# Nanobody design against a bacterial heme-binding protein

Target, a bacterial heme-binding protein: MKTKQVITLDDAKRVAAAARAEAAGNHWDVVIAIVDEGGHLKYFEREDAMIGSIEVAIAKAKSALLFRRPSKLWEDKVVAGNSGCLSMPGVLATEGGLPLIIGDDVVGAIGVSGVKSSEDGQVAAAGAKAL

Starting nanobody, numbered sequentially along the chain: QVQLQESGGGLVQAGGSLRLTCALSERIDNVLAEGWFRQPPGKEREFVASLMPDYDIIHYTDSVKGRFTISRDNAENTLYLQMNSLKTEDTAVYYCAALVPGADPFEIRWKYWGQGTQVTVSS

In silico complex, binder last:
């Protein structure tokens, strides 16, 4: 039997607050979603971001957790013409999803949507720094 | 073949400082993180610090926060661990490592490892 770290609600709130501060500093309206180590929603917030960003942010977080890598890696593959990854269940091939990694543990993931994918990624990275 | 080489270990009194250096022989494609682990005597290897270079994201294990600083010199392709206010419980073999995604979609692993450098903190 193996022990592992898991994200708490307080951890998720701290991550989300840092992401929100980055978005606010740039005047970006985003959705911020954080999933736990099993890919289940742990924290969600939405300012005045478009409704379409709700499920996208959640899916970016789930993709980053499921595949233990930034969702940008899938976007880069698609841009390079390798679109076969789109057939894998759970892939979201747009930047804005980052795994939350401590040592050997992926303790959760953050997903951000509402602005350009590179800007979503910037907000997600600001949140991940606060972990 | 990518090689990681640690240096800078040694014997130091409690409260002292050391800087560990990890030279990487070449840049690693698709690296997610570079980091430091340590293996205390008679214990399993444990995480110390990591840096995700593409995102400038740094994490520390709780026992070293505020005392240790991870940094990278991109021009020299070198990773550092500045260790201040050392305690006897910091005694361990320290390893640098690099985290890369595997070919398996679910695999993420610290694939590249240095040989380790001994740090001994005496009271």
């Amino acid at each position: 039997m193996k022990t592992k770290q898991v994200i708490t609600l307080d951890d998720a709130k701290r991550v989300a607050a840092a992401a929100r501060a980055e978005a606010a500093g740039n005047h970006w309206d985003v959705v911020i979603a954080i999933v736990d180590e099993g890919g289940h929603l742990k924290y969600f917030e939405r300012e005045d971001a478009m409704i379409g960003s709700i499920e996208v942010a959640i899916a970016k977080a789930k993709s980053a957790l499921l595949f233990r890598r930034p969702s940008k890696l899938w976007e880069d593959k698609v841009v390079a013409g390798n679109s076969g990854c789109l057939s894998m269940p759970g892939v979201l091939a747009t930047e804005g999803g980052l795994p939350l990694i401590i040592g050997d543990d992926v303790v959760g993931a953050i997903g951000v949507s509402g602005v350009k994918s590179s800007e979503d990624g910037q907000v997600a990275a600001a949140g991940a720094k606060a972990l | 073949q990518v090689q990681l080489q640690e240096s800078g270990g040694g014997l130091v009194q409690a409260g002292g400082s050391l800087r560990l250096t990890c030279a990487l022989s070449e840049r690693i494609d698709n690296v997610l993180a570079e980091g430091w682990f340590r293996q205390p005597p008679g214990k399993e290897r444990e995480f110390v610090a990591s840096l995700m270079p593409d995102y400038d994201i740094i994490h520390y294990t709780d026992s070293v926060k505020g005392r240790f600083t991870i940094s990278r010199d991109n021009a020299e392709n070198t990773l550092y661990l500045q260790m201040n206010s050392l305690k006897t419980e910091d005694t361990a073999v320290y390893y640098c490592a690099a985290l890369v995604p595997g070919a398996d979609p679910f695999e993420i692993r610290w694939k590249y490892w240095g040989q380790g450098t001994q740090v001994t903190v005496s009271s």

Every structure and binding effect described here is predicted by computation, not measured.

1. What do Y55H, P101R and F106Y do together? The binder's Tyr55, in CDR2, rests on target Pro70, Leu98 and Ala125, while its CDR3 residues Pro101 and Phe106 touch target Arg69 and Leu66, respectively. The mutant ranks far worse and has no reliable pose. Histidine may cover the nonpolar patch poorly, or the new arginine may repel Arg69, but the effects cannot be separated.

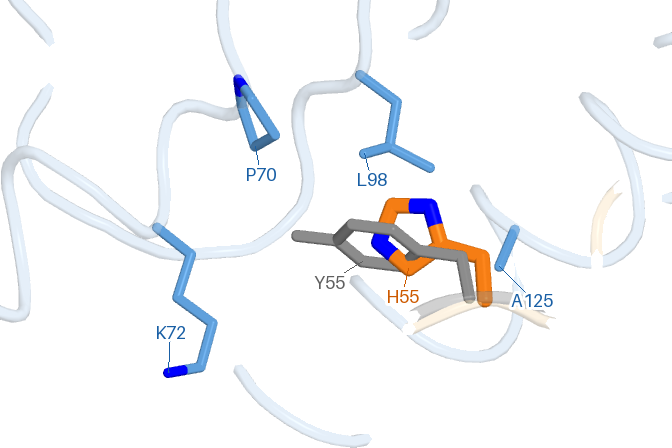
Y55H near target Pro70, Lys72, Leu98 and Ala125, with the mutant laid onto the earlier pose (old side chain gray, new orange, target residues blue). Dashes in these pictures mark polar contacts in a single prediction; the discussion ignores those that don't recur across predictions.

2. How does the starting design respond to L99S and F106L? In CDR3, Leu99 contacts target Ile101, and Phe106 contacts target Leu66. Predicted affinity decreases sharply, and the model cannot place the binder with confidence. Serine may be too small to reach Ile101, though either mutation could be responsible.

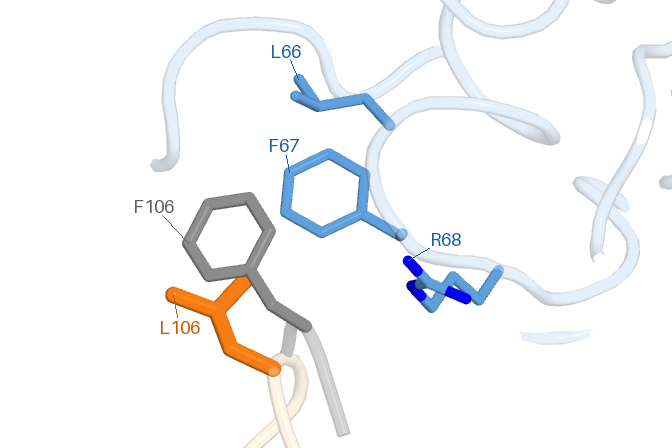
F106L beside target Leu66, Phe67 and Arg68.

3. What about A33S, F106D and E107D? Ala33, in CDR1, has no lasting target contact, Phe106 lies against target Leu66, and the Glu107 backbone hydrogen-bonds to target Arg69. The mutant ranks about the same and is not kept. Ser33 makes no steady contact either, and both aspartates only graze Arg69, so the old contacts seem dispensable here.

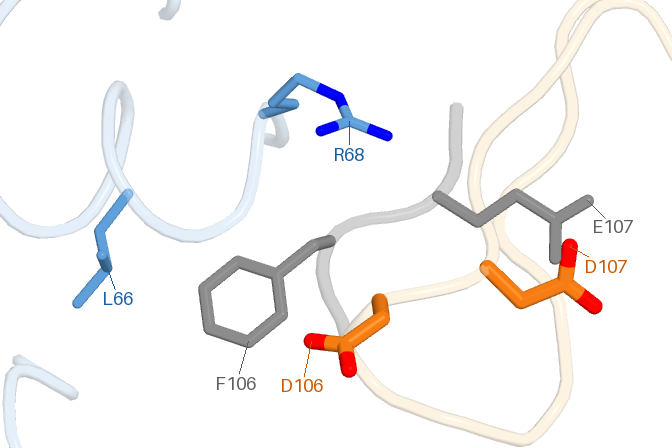
F106D and E107D with target Leu66 and Arg68.

4. What does W110F do alone? Trp110, in CDR3, hydrogen-bonds to target Asp104 and the backbone of target Gly103. Predicted affinity is essentially unchanged, so the starting design stays. Phe110 packs against target Arg68 and Val106, and framework Phe37 reaches target Gly103 and Asp104. New packing may offset the lost hydrogen bonds.

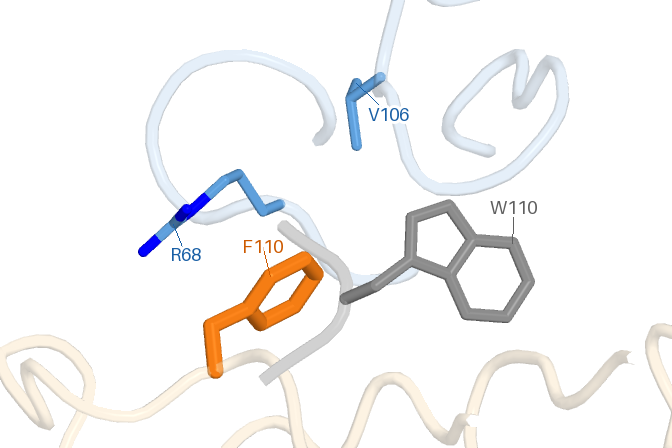
W110F near target Arg68 and Val106, with the old binder laid onto the new pose.

5. How do I57L, I108W and W110Y fare? Ile57, in CDR2, sits on target Ala125, Ala128 and Lys129, Ile108 in CDR3 touches target Arg68, and Trp110 bonds to target Gly103 and Asp104. This mutant is a poorer predicted binder. Trp108 spreads over target Arg68, Ile101, Asp104 and Val106, but Leu57 loses Ala125, Tyr110 makes only glancing contact, and Leu99 leaves target Ile101. The added bulk may displace its neighbours.

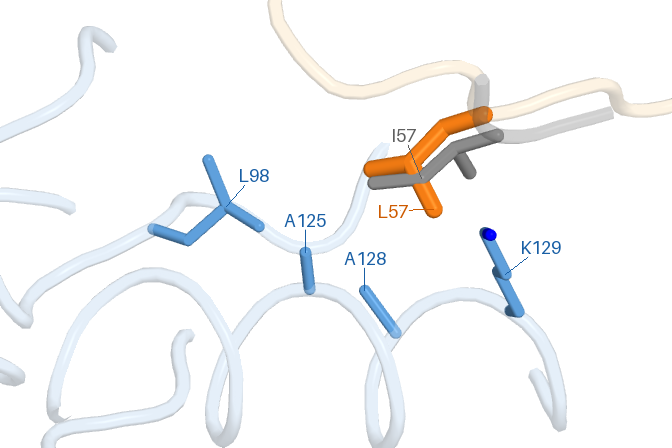
I57L among target Leu98, Ala125, Ala128 and Lys129.

6. What follows from L99R, P101G and I108A? These CDR3 residues contact target Ile101, Arg69 and Arg68, respectively. Predicted affinity increases, making this the best design so far. Arg99 still touches Ile101, despite approaching the like-charged Arg68, and Ala108 still touches Arg68. The Gly101 backbone hydrogen-bonds to Arg69, and binder Pro105 reaches target Trp74. A more flexible loop may settle more easily, but no single mutation can take the credit.

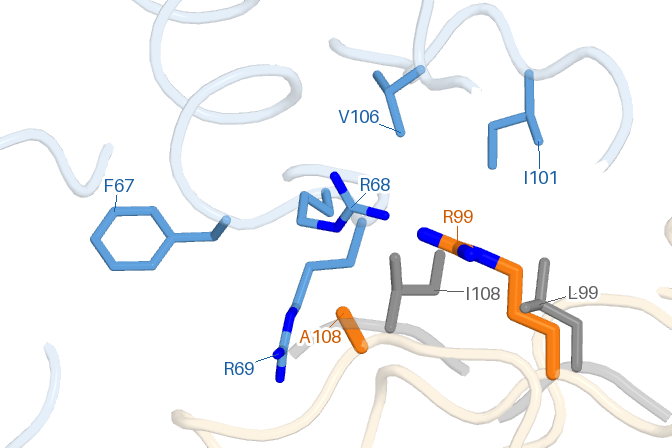
I108A and L99R with target Phe67, Arg68, Arg69, Ile101 and Val106.

7. How does this new design take L32R, G101I and G102Y? Leu32, in CDR1, touches target Pro70, Gly101 bonds to target Arg69, and Gly102 brushes target Arg69, Leu73 and Lys77. The mutant ranks far worse, with no dependable pose. Replacing both glycines may crowd the loop, and Arg32 may be repelled by the target's arginines.

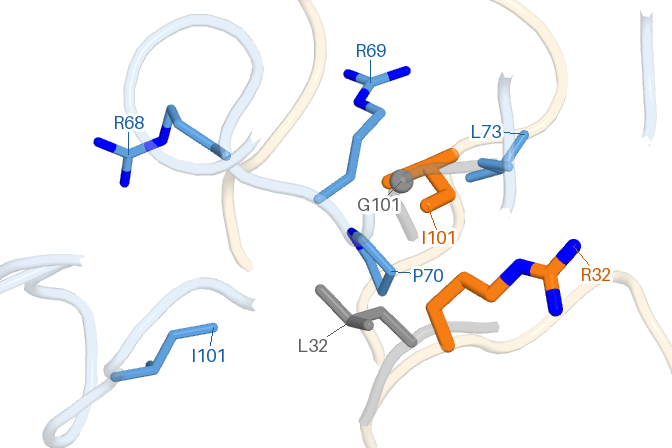
G101I and L32R near target Arg68, Arg69, Pro70, Leu73 and Ile101.

8. What happens with Y55N, I57L and G102D? Tyr55 and Ile57 together cover target Pro70, Leu98, Ala125, Ala128 and Lys129, while Gly102 lightly touches target Arg69, Leu73 and Lys77. The result is a much poorer predicted binder whose placement is uncertain. Losing the aromatic ring from a largely nonpolar patch is one plausible cause among the three changes.

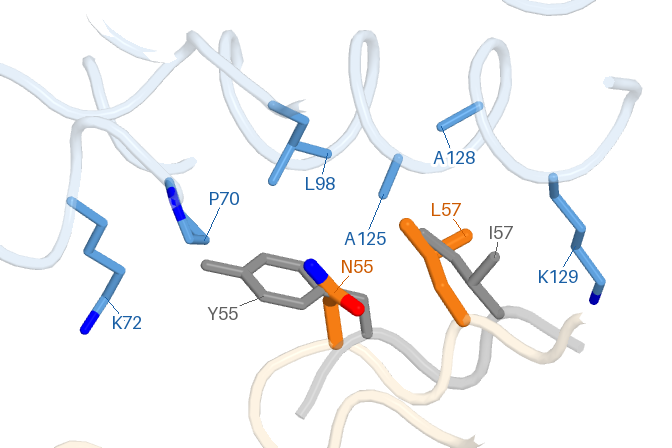
I57L and Y55N with target Pro70, Lys72, Leu98, Ala125, Ala128 and Lys129.

9. Where do R99L, G101L and A108N lead? Arg99 touches target Ile101 near Arg68, Gly101 bonds to target Arg69, and Ala108 rests on Arg68. The ranking hardly moves, and the mutations are not kept. Leu99 only skims Ile101 and Asn108 has no stable contact, but Leu101 packs against target Arg69 and Leu73, perhaps compensating. Position 101 can evidently hold more than glycine.

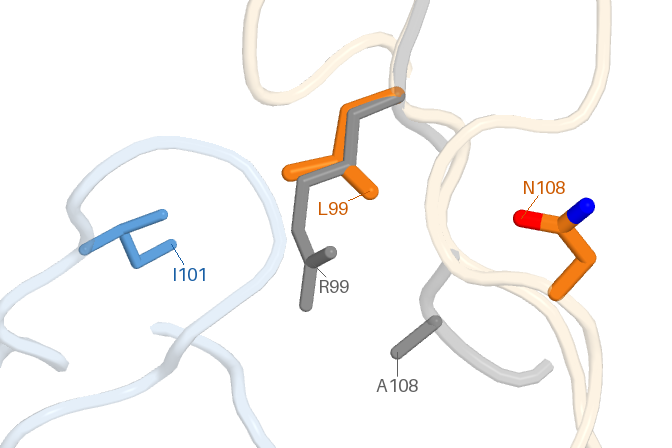
A108N and R99L near target Ile101, with the old binder laid onto the new pose.

10. What do P105L and W110F do as a pair? Pro105 touches target Trp74 and Met88 and bonds through its backbone to Arg69, while Trp110 bonds to the target Gly103 backbone. The mutant ranks better and becomes the best design so far. Leu105 contacts Met88, and Phe110 packs on target Asp104 and forms a backbone hydrogen bond with it. Arg99 leaves target Ile101 for a salt bridge with that aspartate and a hydrogen bond to the Arg68 backbone. Since W110F was neutral earlier, the gain may depend on Leu105 or the remodelled loop.

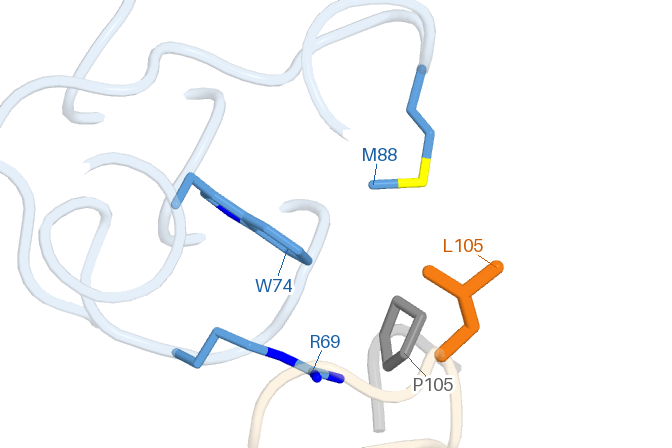
P105L with target Arg69, Trp74 and Met88.

11. What is the effect of G101P? Gly101 now makes only faint contact with target Arg69 and Leu73. Predicted affinity decreases. Pro101 packs against both and bonds to Arg69, but binder Gly102 loses its hydrogen bond to Arg69, and binder Ala103 comes off target Lys77. The rigid ring probably constrains the neighbouring backbone.

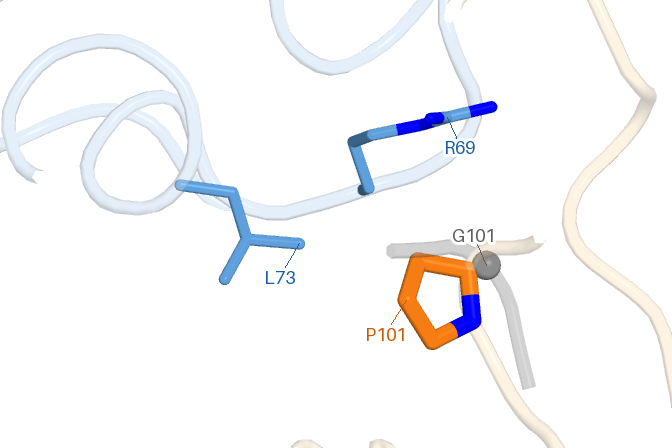
G101P beside target Arg69 and Leu73.

12. And G101P combined with F110W? Gly101 grazes target Arg69 and Leu73, and Phe110 holds target Asp104. This mutant ranks far worse. Pro101 touches Arg69, but Trp110 scarcely reaches target Gly103 and Asp104. Binder Phe47 loses target Ile102, and binder His59 and Arg99 each lose a hydrogen bond. The drop exceeds that of G101P alone, suggesting that tryptophan fits this version of the loop poorly.

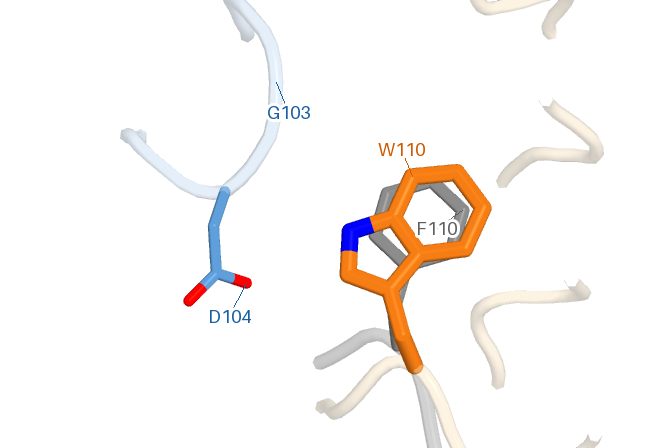
F110W with target Gly103 and Asp104.

13. What comes of D56M, I57L and F110L? Asp56, in CDR2, brushes target Lys129, Ile57 covers target Ala125, Ala128 and Lys129, and Phe110 contacts target Asp104. Predicted affinity decreases steeply, and no trustworthy pose emerges. Altering two separate patches may be too disruptive, though the cause is unresolved.

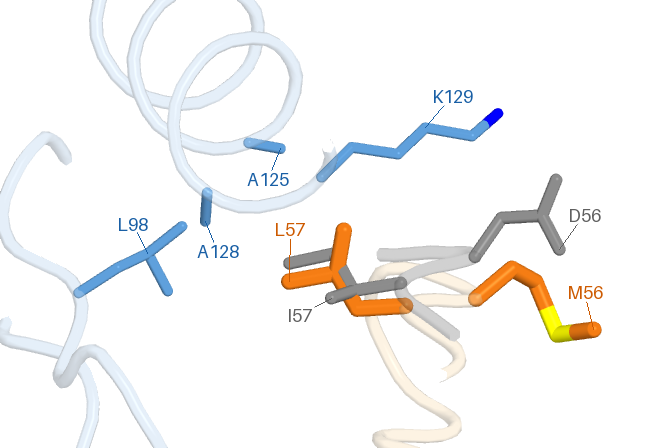
I57L and D56M near target Leu98, Ala125, Ala128 and Lys129.

14. How does I57N behave alone? Ile57 lies on the target helix bearing Ala125, Ala128 and Lys129. The mutant is a poorer predicted binder. Asn57 retains only Lys129, binder His59 loses target Ile101 and Leu131, and binder Phe47 loses target Ile102. A polar amide likely suits the two alanines poorly, loosening the surrounding interface.

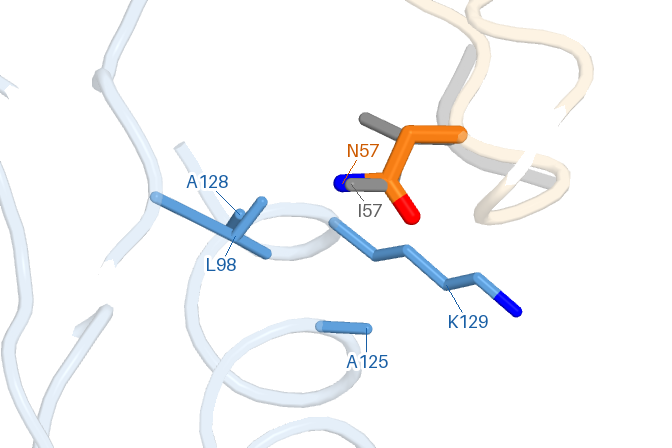
I57N among target Leu98, Ala125, Ala128 and Lys129.

15. What does F106D do by itself? Phe106 now engages the target through a backbone hydrogen bond to Arg69. Predicted affinity increases, and this becomes the best design so far. Asp106 keeps that bond, and binder Leu105 gains target Phe67, although binder His59 loses its bond to target Ile101. Negative charge may complement target Arg68 and Arg69, but Asp106 forms no salt bridge. The benefit may depend on context, since the earlier mutant containing F106D was neutral.

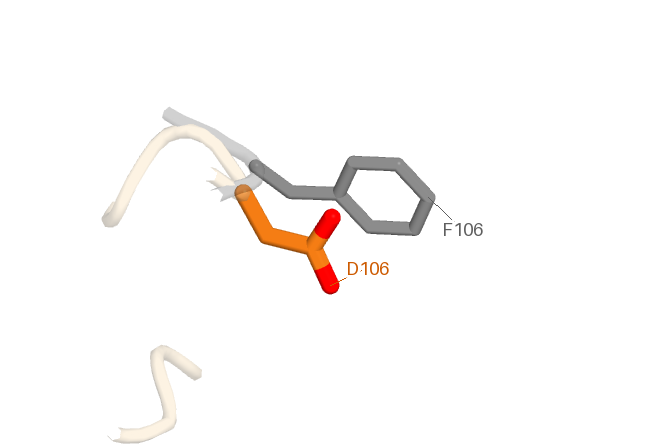
F106D, with no target residue close enough to be drawn.

16. What does R109N change? Arg109, in CDR3, forms a salt bridge with target Asp104 while lying near the like-charged target Arg68. The mutant ranks far worse. Asn109 hardly touches either residue, suggesting that the salt bridge is worth more than any repulsion it brings.

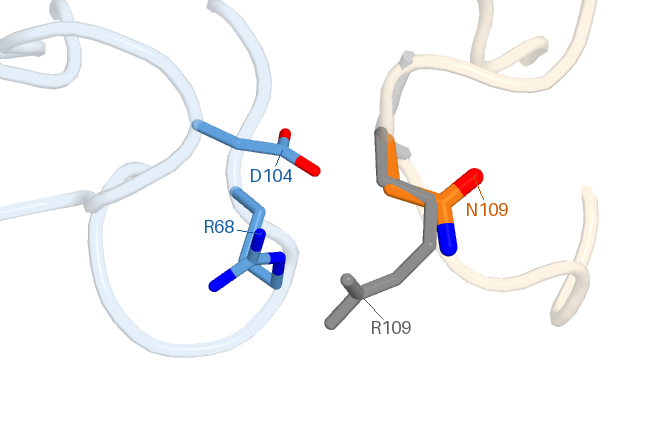
R109N with target Arg68 and Asp104.

The best design overall comes from mutant 15. It carries L99R, P101G, P105L, F106D, I108A and W110F, and is a far better predicted binder than the start, with a confidently modelled interface.

Final sequence: QVQLQESGGGLVQAGGSLRLTCALSERIDNVLAEGWFRQPPGKEREFVASLMPDYDIIHYTDSVKGRFTISRDNAENTLYLQMNSLKTEDTAVYYCAARVGGADLDEARFKYWGQGTQVTVSS

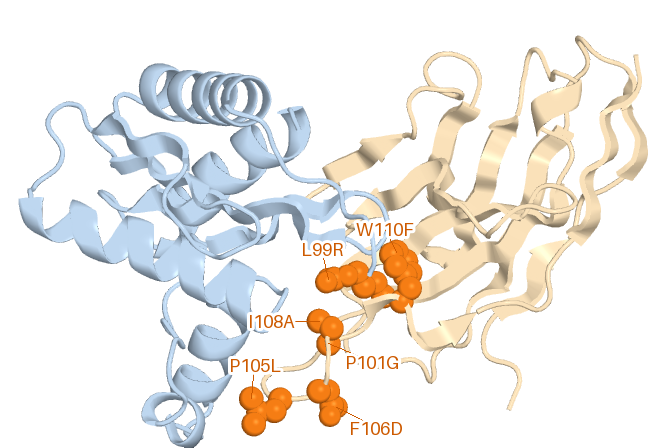
The final complex, with the target pale blue, the binder pale orange and side chains that differ from the start as orange spheres.

The predictions favor a binder that pairs nonpolar packing with well-placed charge. In CDR2, Tyr55 and Ile57 cover target Pro70, Leu98, Ala125 and Ala128, while His59 bonds to the Ala128 backbone. Framework Phe37 and Phe47 rest on the target's Ile102–Gly103 stretch. In CDR3, Arg99 and especially Arg109 supply positive charge for target Asp104, with Phe110 alongside. The loop's backbone bonds to target Arg68 and Arg69, and binder Asp104 forms a salt bridge with Arg69. The favored loop also has glycines at 101 and 102, leucine at 105 against target Phe67 and Met88, aspartate at 106 and a small alanine at 108.

The predictions argue against asparagine at binder position 57 or 109 and, in the remodelled loop, proline at 101 or tryptophan at 110. Replacing Tyr55 or Gly102, or putting leucine at 57, also accompanies poorer rankings, but only in combination with other mutations, so those warnings are less certain.